The surface covered by the binder was a patch of helices and adjoining loops on AcpK, a bacterial acyl carrier protein of polyketide biosynthesis.

Target sequence: MTVDDIRSLIEQAVRQVVPGIGERRIDASDSLEALGADSMDRADIVMDVLAGMQLRVPLVETFGPRDIGELATRLHALSGQSAQRRG

Starting minibinder, 91 residues: SGSSSEEEAEAKKLIAEAKKEVKKMVEVKIAMAFAEDKEEAEKIGGAEIQRAAIKLFGRLKKARKILKKIGKKEGVKEVLEVFEKALKLLQ

Structure prediction before any mutation:
């Protein structure tokens, strides 16, 4: 699963979790906060994306990224770490 | 007082229940600190902390929904503060 695939999952989750988003353009440089997500919305978004990636990591490992692009990169790195540990 | 006072009372009850789960998480973290190594700490408390977190998040989601519906921004802020405290305990 590529970083671009993960960005698509994030965008889909944002549209489902943040009901006022509508057809607003979502860019990699957008923060979840700027799109209207509070900290609980962020947790819902990330859990949805992790489920779509079939990735089981603690939610706290996903903190730090300031925008969607950084978040996608972080989740991609976590998926590489999980695959490495499996074998 | 308004028609929303019953909904606000329900939201406050949910927040209080979530705070009880935070207290449980703190107690488990303290017990884990007395473990002789990290593997024993995880056996003592890992699943218990996760179960408490699931319960508290569910209660906070319900409380936030109610408080947003009735326009209680200070209550929503309290919900987010409890949530963030719980996230720190999950580290």
């Amino acid at each position: 699963m590529t970083v671009d695939d993960i960005r698509s999952l994030i965008e889909q989750a944002v549209r489902q979790v943040v009901p006022g988003i509508g057809e607003r353009r979502i860019d990699a440089s957008d923060s979840l906060e700027a799109l209207g997500a509070d900290s609980m919305d962020r947790a819902d978004i990330v859990m949805d994306v992790l489920a779509g990636m079939q990735l089981r990591v603690p939610l706290v490992e996903t903190f730090g990224p300031r925008d969607i692009g950084e978040l996608a990169t972080r989740l991609h790195a976590l998926s590489g770490q999980s695959a490495q540990r499996r074998g | 007082s308004g028609s929303s006072s019953e909904e606000e009372a329900e939201a406050k009850k949910l927040i209080a229940e979530a705070k009880k789960e935070v207290k449980k998480m703190v107690e488990v973290k303290i017990a884990m600190a007395f473990a002789e190594d990290k593997e024993e700490a995880e056996k003592i408390g890992g699943a218990e902390i996760q179960r408490a977190a699931i319960k508290l998040f569910g209660r906070l989601k319900k409380a936030r929904k109610i408080l947003k519906k009735i326009g209680k921004k200070e209550g929503v802020k309290e919900v987010l503060e409890v949530f963030e405290k719980a996230l720190k305990l999950l580290q």

All structures were predicted, and every statement about binding was computed from them rather than measured. Each mutant was compared with its parent, the best design up to that point. The first parent was the starting design, which could not be placed reliably on the target, so none of its residues had assignable contacts.

The first mutant, G2->S/K69->R, changed a loop glycine near the binder's N terminus and a lysine in helix 3. It would seem from the prediction that the pair left affinity about where it was. Both substitutions were mild, the binder still had no settled position, and the parent was kept.

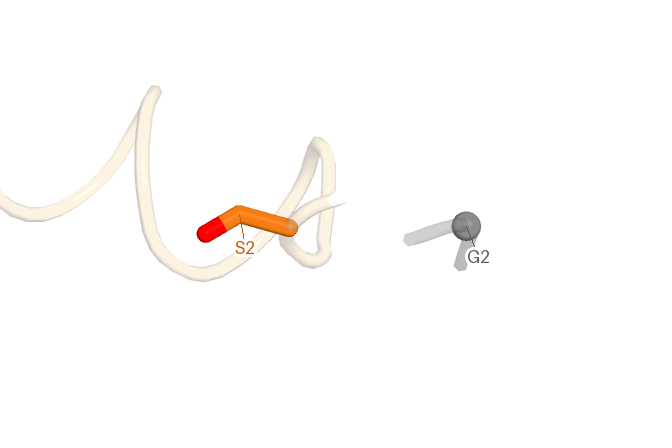
G2->S, with no target residue near enough to draw; close-ups show the old side chain in gray, the new one in orange and target residues in blue. Dashes in these pictures mark polar contacts in a single prediction; only those that persist from model to model count as bonds in the text.

R64->Y/F83->L/E84->D altered one residue in binder helix 3 and two in helix 4. These substitutions were expected to weaken the complex. They removed a positive charge, shrank a hydrophobic side chain and shortened an acid, but with no dependable model of the complex none could be singled out.

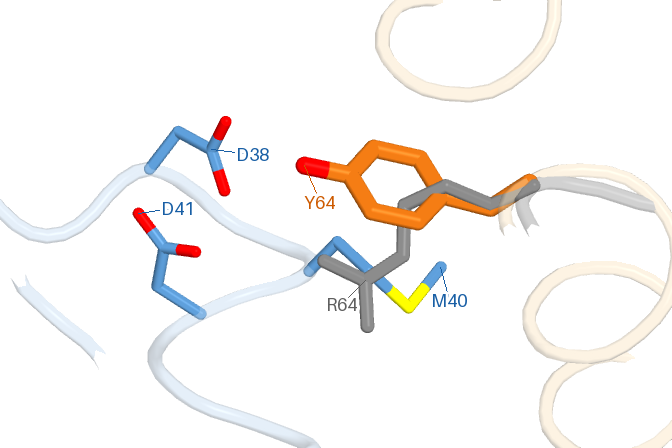
R64->Y beside target D38, M40 and D41, with the parent laid onto the mutant's pose.

V79->L/E84->Q enlarged a hydrophobic residue and neutralized an acid, both in helix 4. Relative to the parent, this weakened the predicted association. The binder's placement stayed uncertain, leaving no contacts to explain the loss.

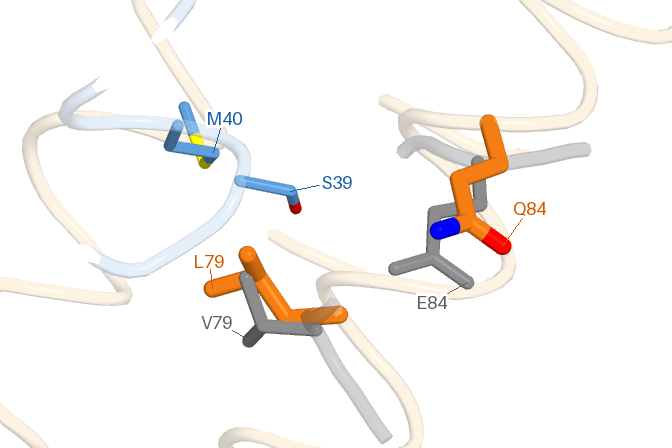
V79->L and E84->Q with target S39 and M40.

R64->K/F83->E kept a positive charge in helix 3 and exchanged an aromatic ring in helix 4 for a carboxylate. Swapping in the pair left a weaker predicted binder, again with no clear binding mode. Charging a hydrophobic position may have been costly, though that change was not tested alone.

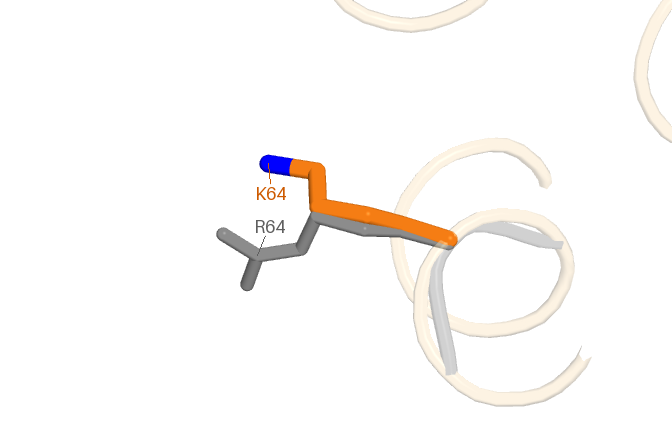
R64->K, with the parent laid onto the mutant's pose and no target residue in drawing range.

F83->L/L87->F in effect moved a phenyl ring one turn along helix 4. The exchange seemed to diminish computed affinity. Composition was unchanged, which suggested that the ring's location mattered, although no trustworthy contacts emerged.

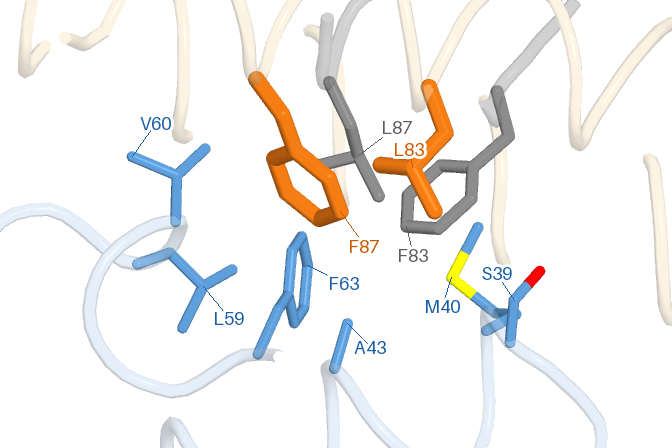
F83->L and L87->F with target S39, M40, A43, L59, V60 and F63.

F83->Q/L90->E made two hydrophobic positions in helix 4 polar. The predicted outcome for engagement of the target was a loss. The complex remained poorly defined, and having less nonpolar surface to bury was one possible reason for the decline.

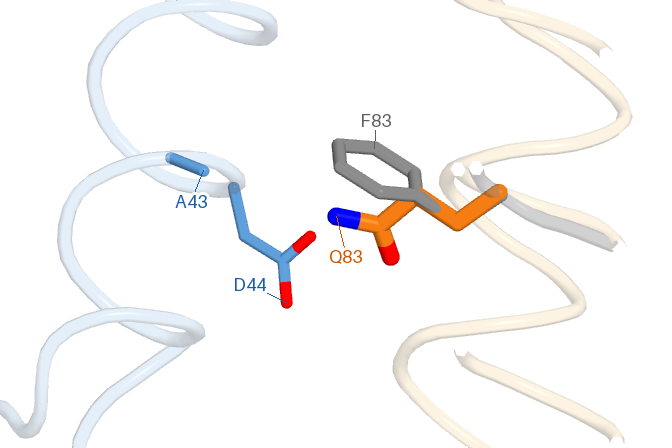
F83->Q near target A43 and D44, with the parent laid onto the mutant's pose.

L60->F/R64->P/L90->Y put aromatic rings into helices 3 and 4 and a proline into helix 3. It would seem that this left modelled affinity lower. No firm placement resulted. Proline lacks the backbone NH that a helix needs and may have distorted the fold, but its effect could not be separated from the others.

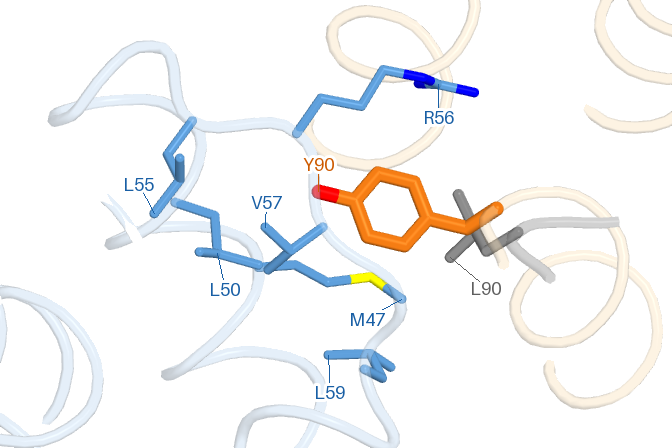
L90->Y among target M47, L50, L55, R56, V57 and L59, with the parent laid onto the mutant's pose.

L60->D replaced a single leucine in helix 3 with a short acid. It was expected to weaken the complex. No contacts could be assigned, but aspartate is a poor helix former and a poor stand-in for leucine, so the binder's own packing may have suffered.

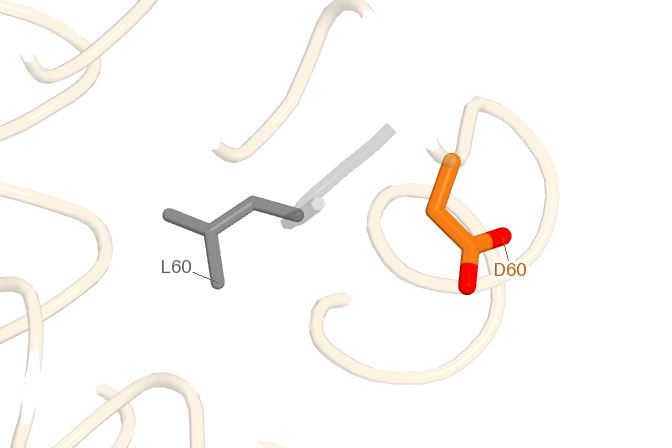
L60->D, with the parent laid onto the mutant's pose and no target residue close enough to show.

E84->Q/L87->D removed one acid from helix 4 and introduced another in place of a leucine. Relative to the parent, the computed association weakened, and the binding mode stayed unresolved. Both mutants containing Q84 had fared worse, though each carried a second substitution that could have been responsible.

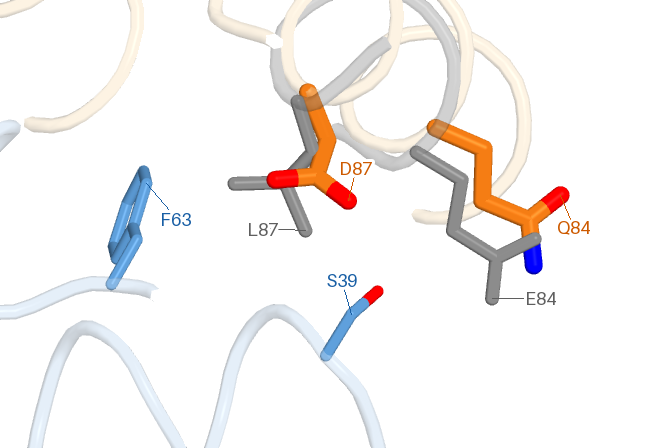
E84->Q and L87->D with target S39 and F63, the parent laid onto the mutant's pose.

Q50->N/E84->D/L90->M shortened a polar side chain in each of helices 3 and 4 and put a flexible methionine near the C terminus. Swapping in these three gave a far stronger predicted binder, which became the parent. It now sat in a defined position. Binder N50 rested against target P58 and hydrogen-bonded to the backbone of target L59, binder D84 hydrogen-bonded to target S39, and binder M90 lay against target L59 and F63. Two short polar anchors and an adaptable hydrophobic contact plausibly fixed the orientation. No single substitution could take the credit, and D84 had already appeared in a mutant that lost ground.

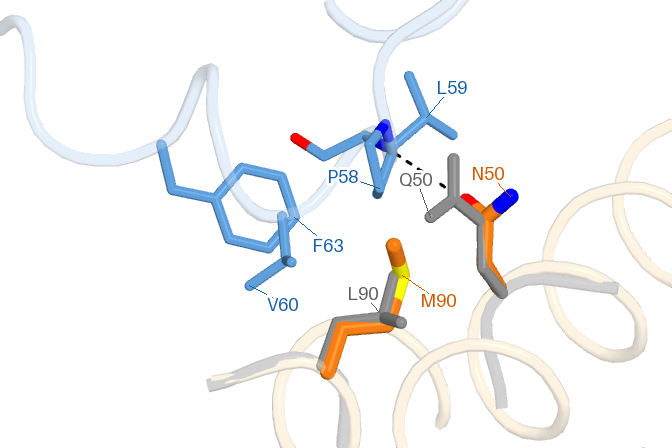
Q50->N and L90->M with target P58, L59, V60 and F63, the previous parent laid onto the mutant's pose.

V79->Y changed a helix 4 valine that sat against target M40. The predicted outcome for engagement was a large loss. The binder could no longer be placed with confidence, probably because a tyrosine ring did not fit the space that valine had occupied.

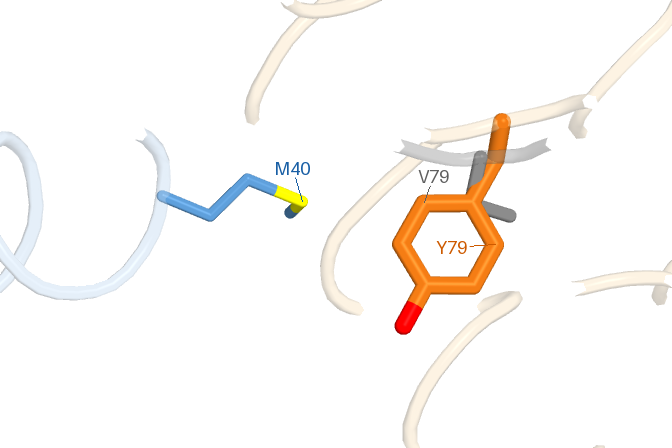
V79->Y beside target M40, with the mutant laid onto the parent's pose.

N50->F replaced the helix 3 asparagine that touched target P58 and bonded to the backbone of target L59. It would seem that this left predicted affinity much lower. The defined binding mode disappeared. Phenylalanine's side chain cannot make that hydrogen bond, and its bulk may also have crowded the target's backbone.

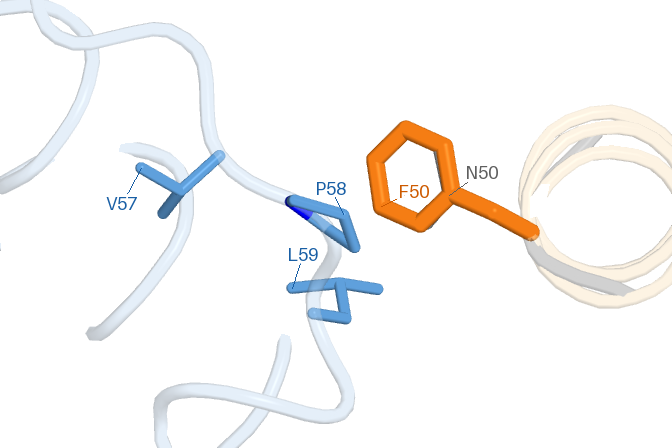
N50->F with target V57, P58 and L59, the mutant laid onto the parent's pose.

N50->M/L60->A/V79->E changed the same asparagine along with binder L60, which grazed target M40, and V79, which pressed against it. The combination was expected to weaken the complex greatly. M50 only brushed target P58, without the backbone bond, while A60 and E79 hardly reached target M40. Binder M90 gained contact with target V60, but binder F57 lost its packing against target M40, A43 and D44. Losing a polar anchor and putting a charge beside methionine could both have contributed.

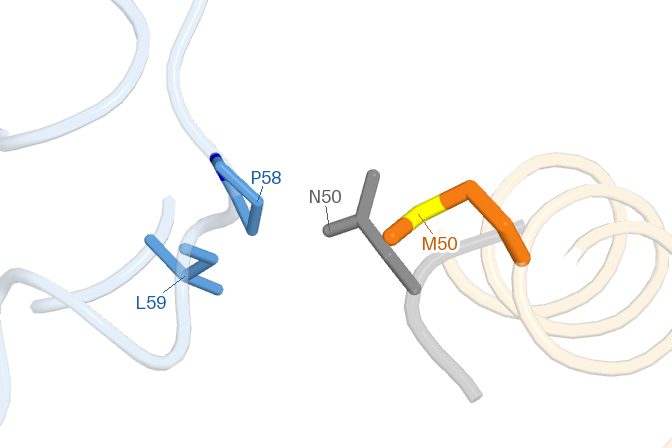
N50->M with target P58 and L59.

A53->Y/I70->A changed two helix 3 residues, neither in consistent contact with the target. The pair was expected to strengthen the complex greatly and was carried forward. Y53 lay against target M47 and L59, while binder I54 gained contact with target L59 and binder M90 with target V60. A70 still made no lasting contact. The likeliest reading was that the tyrosine filled a hydrophobic gap that alanine had left open, although the two substitutions were never separated.

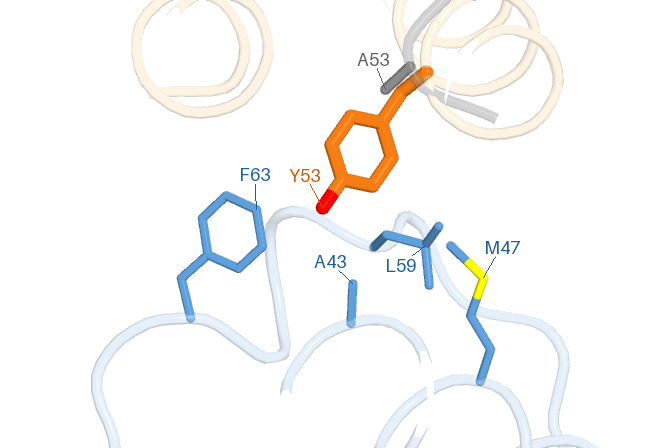
A53->Y with target A43, M47, L59 and F63.

G46->R put a long, charged side chain on a helix 3 position that had no regular target contact. Relative to the parent, it sharply weakened the modelled association. R46 found no stable partner. Binder K61 and L80 picked up target M40 and D38, respectively, but N50 lost its backbone hydrogen bond, Y53 lost target M47 and I54 lost target L59. The binder may have shifted to accommodate the arginine, loosening this end of the interface.

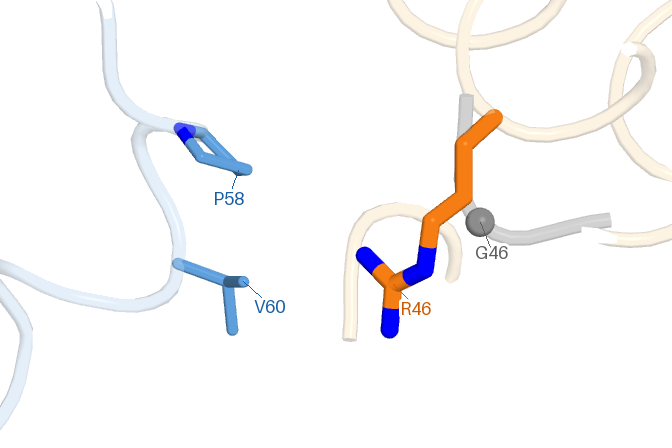
G46->R with target P58 and V60.

V76->A trimmed a helix 4 valine that made no persistent contact with the target. Swapping in alanine left a stronger predicted binder, which became the parent. A76 did not engage the target either, so contacts did not explain the gain. Alanine's greater helix propensity was one possible cause.

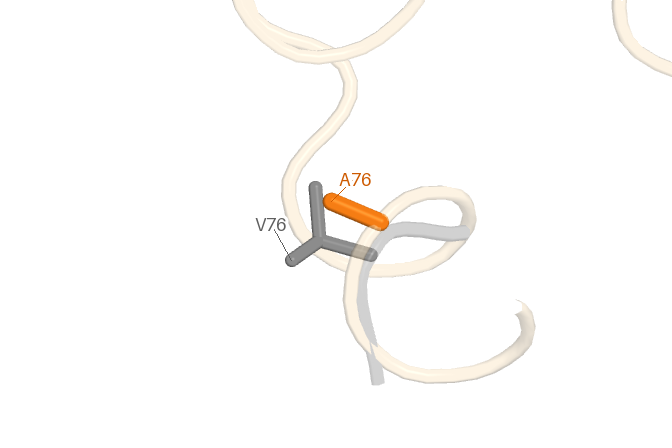
V76->A, with no target residue near enough to draw.

F57->Y/R64->K made two conservative changes in helix 3. F57 had nestled among target M40, A43, D44 and M47, while R64 had formed salt bridges with target D38 and D41 and leaned on M40. The pair seemed to diminish predicted affinity severely. Y57 hydrogen-bonded to target D44 but kept its packing only against M40, and K64 retained the salt bridges but lost M40. Binder L60 and L80 gained target M40 and D38, respectively, while the same N50, Y53 and I54 contacts were lost as with G46->R. The added hydroxyl may have drawn the ring out of its seat, though the lysine could have shared the blame.

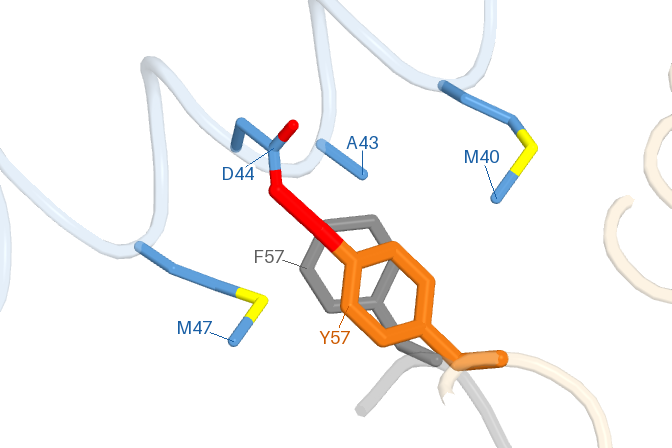
F57->Y with target M40, A43, D44 and M47.

The best design overall was the V76->A mutant, which carried Q50->N/A53->Y/I70->A/V76->A/E84->D/L90->M. It had a confidently modelled interface and was predicted to bind far better than the starting design.

Final sequence: SGSSSEEEAEAKKLIAEAKKEVKKMVEVKIAMAFAEDKEEAEKIGGAEINRAYIKLFGRLKKARKILKKAGKKEGAKEVLEVFDKALKLMQ

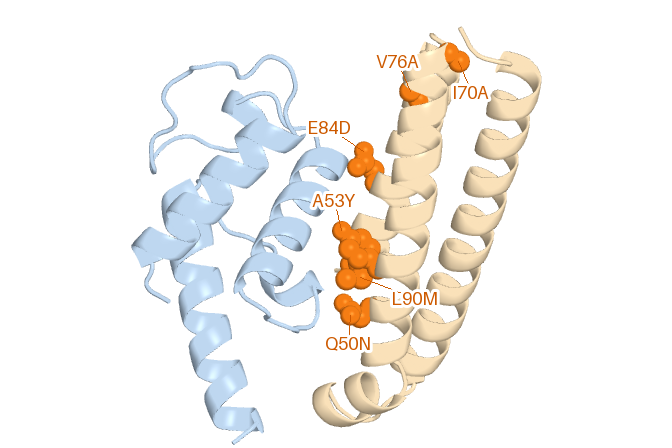
The final complex, with the target in pale blue, the binder in pale orange and side chains that differ from the start as orange spheres.

The predictions favored a binder that covered AcpK's hydrophobic patch with helices 3 and 4. On helix 3, this meant aromatic rings at F57, over target M40, A43, D44 and M47, and at Y53, over target M47 and L59, with I54 also against target L59. On helix 4, it meant nonpolar V79, L80 and F83 around target M40, L87 against target F63, and a flexible M90 across target L59, V60 and F63.

At the edges, the favored side chains were polar and matched to their partners: binder N50 to the backbone of target L59, D84 to target S39, K61 to target D44, and R64 to target D38 and D41. Away from direct contact, glycine was preferred to arginine at binder position 46 and alanine to valine at 76. The predictions argued against large rings at binder positions 50 and 79, an acid at 60, and the seemingly mild F57->Y/R64->K pair. More tentatively, since these changes came only in combinations, they also disfavored making the hydrophobic face of helix 4 polar.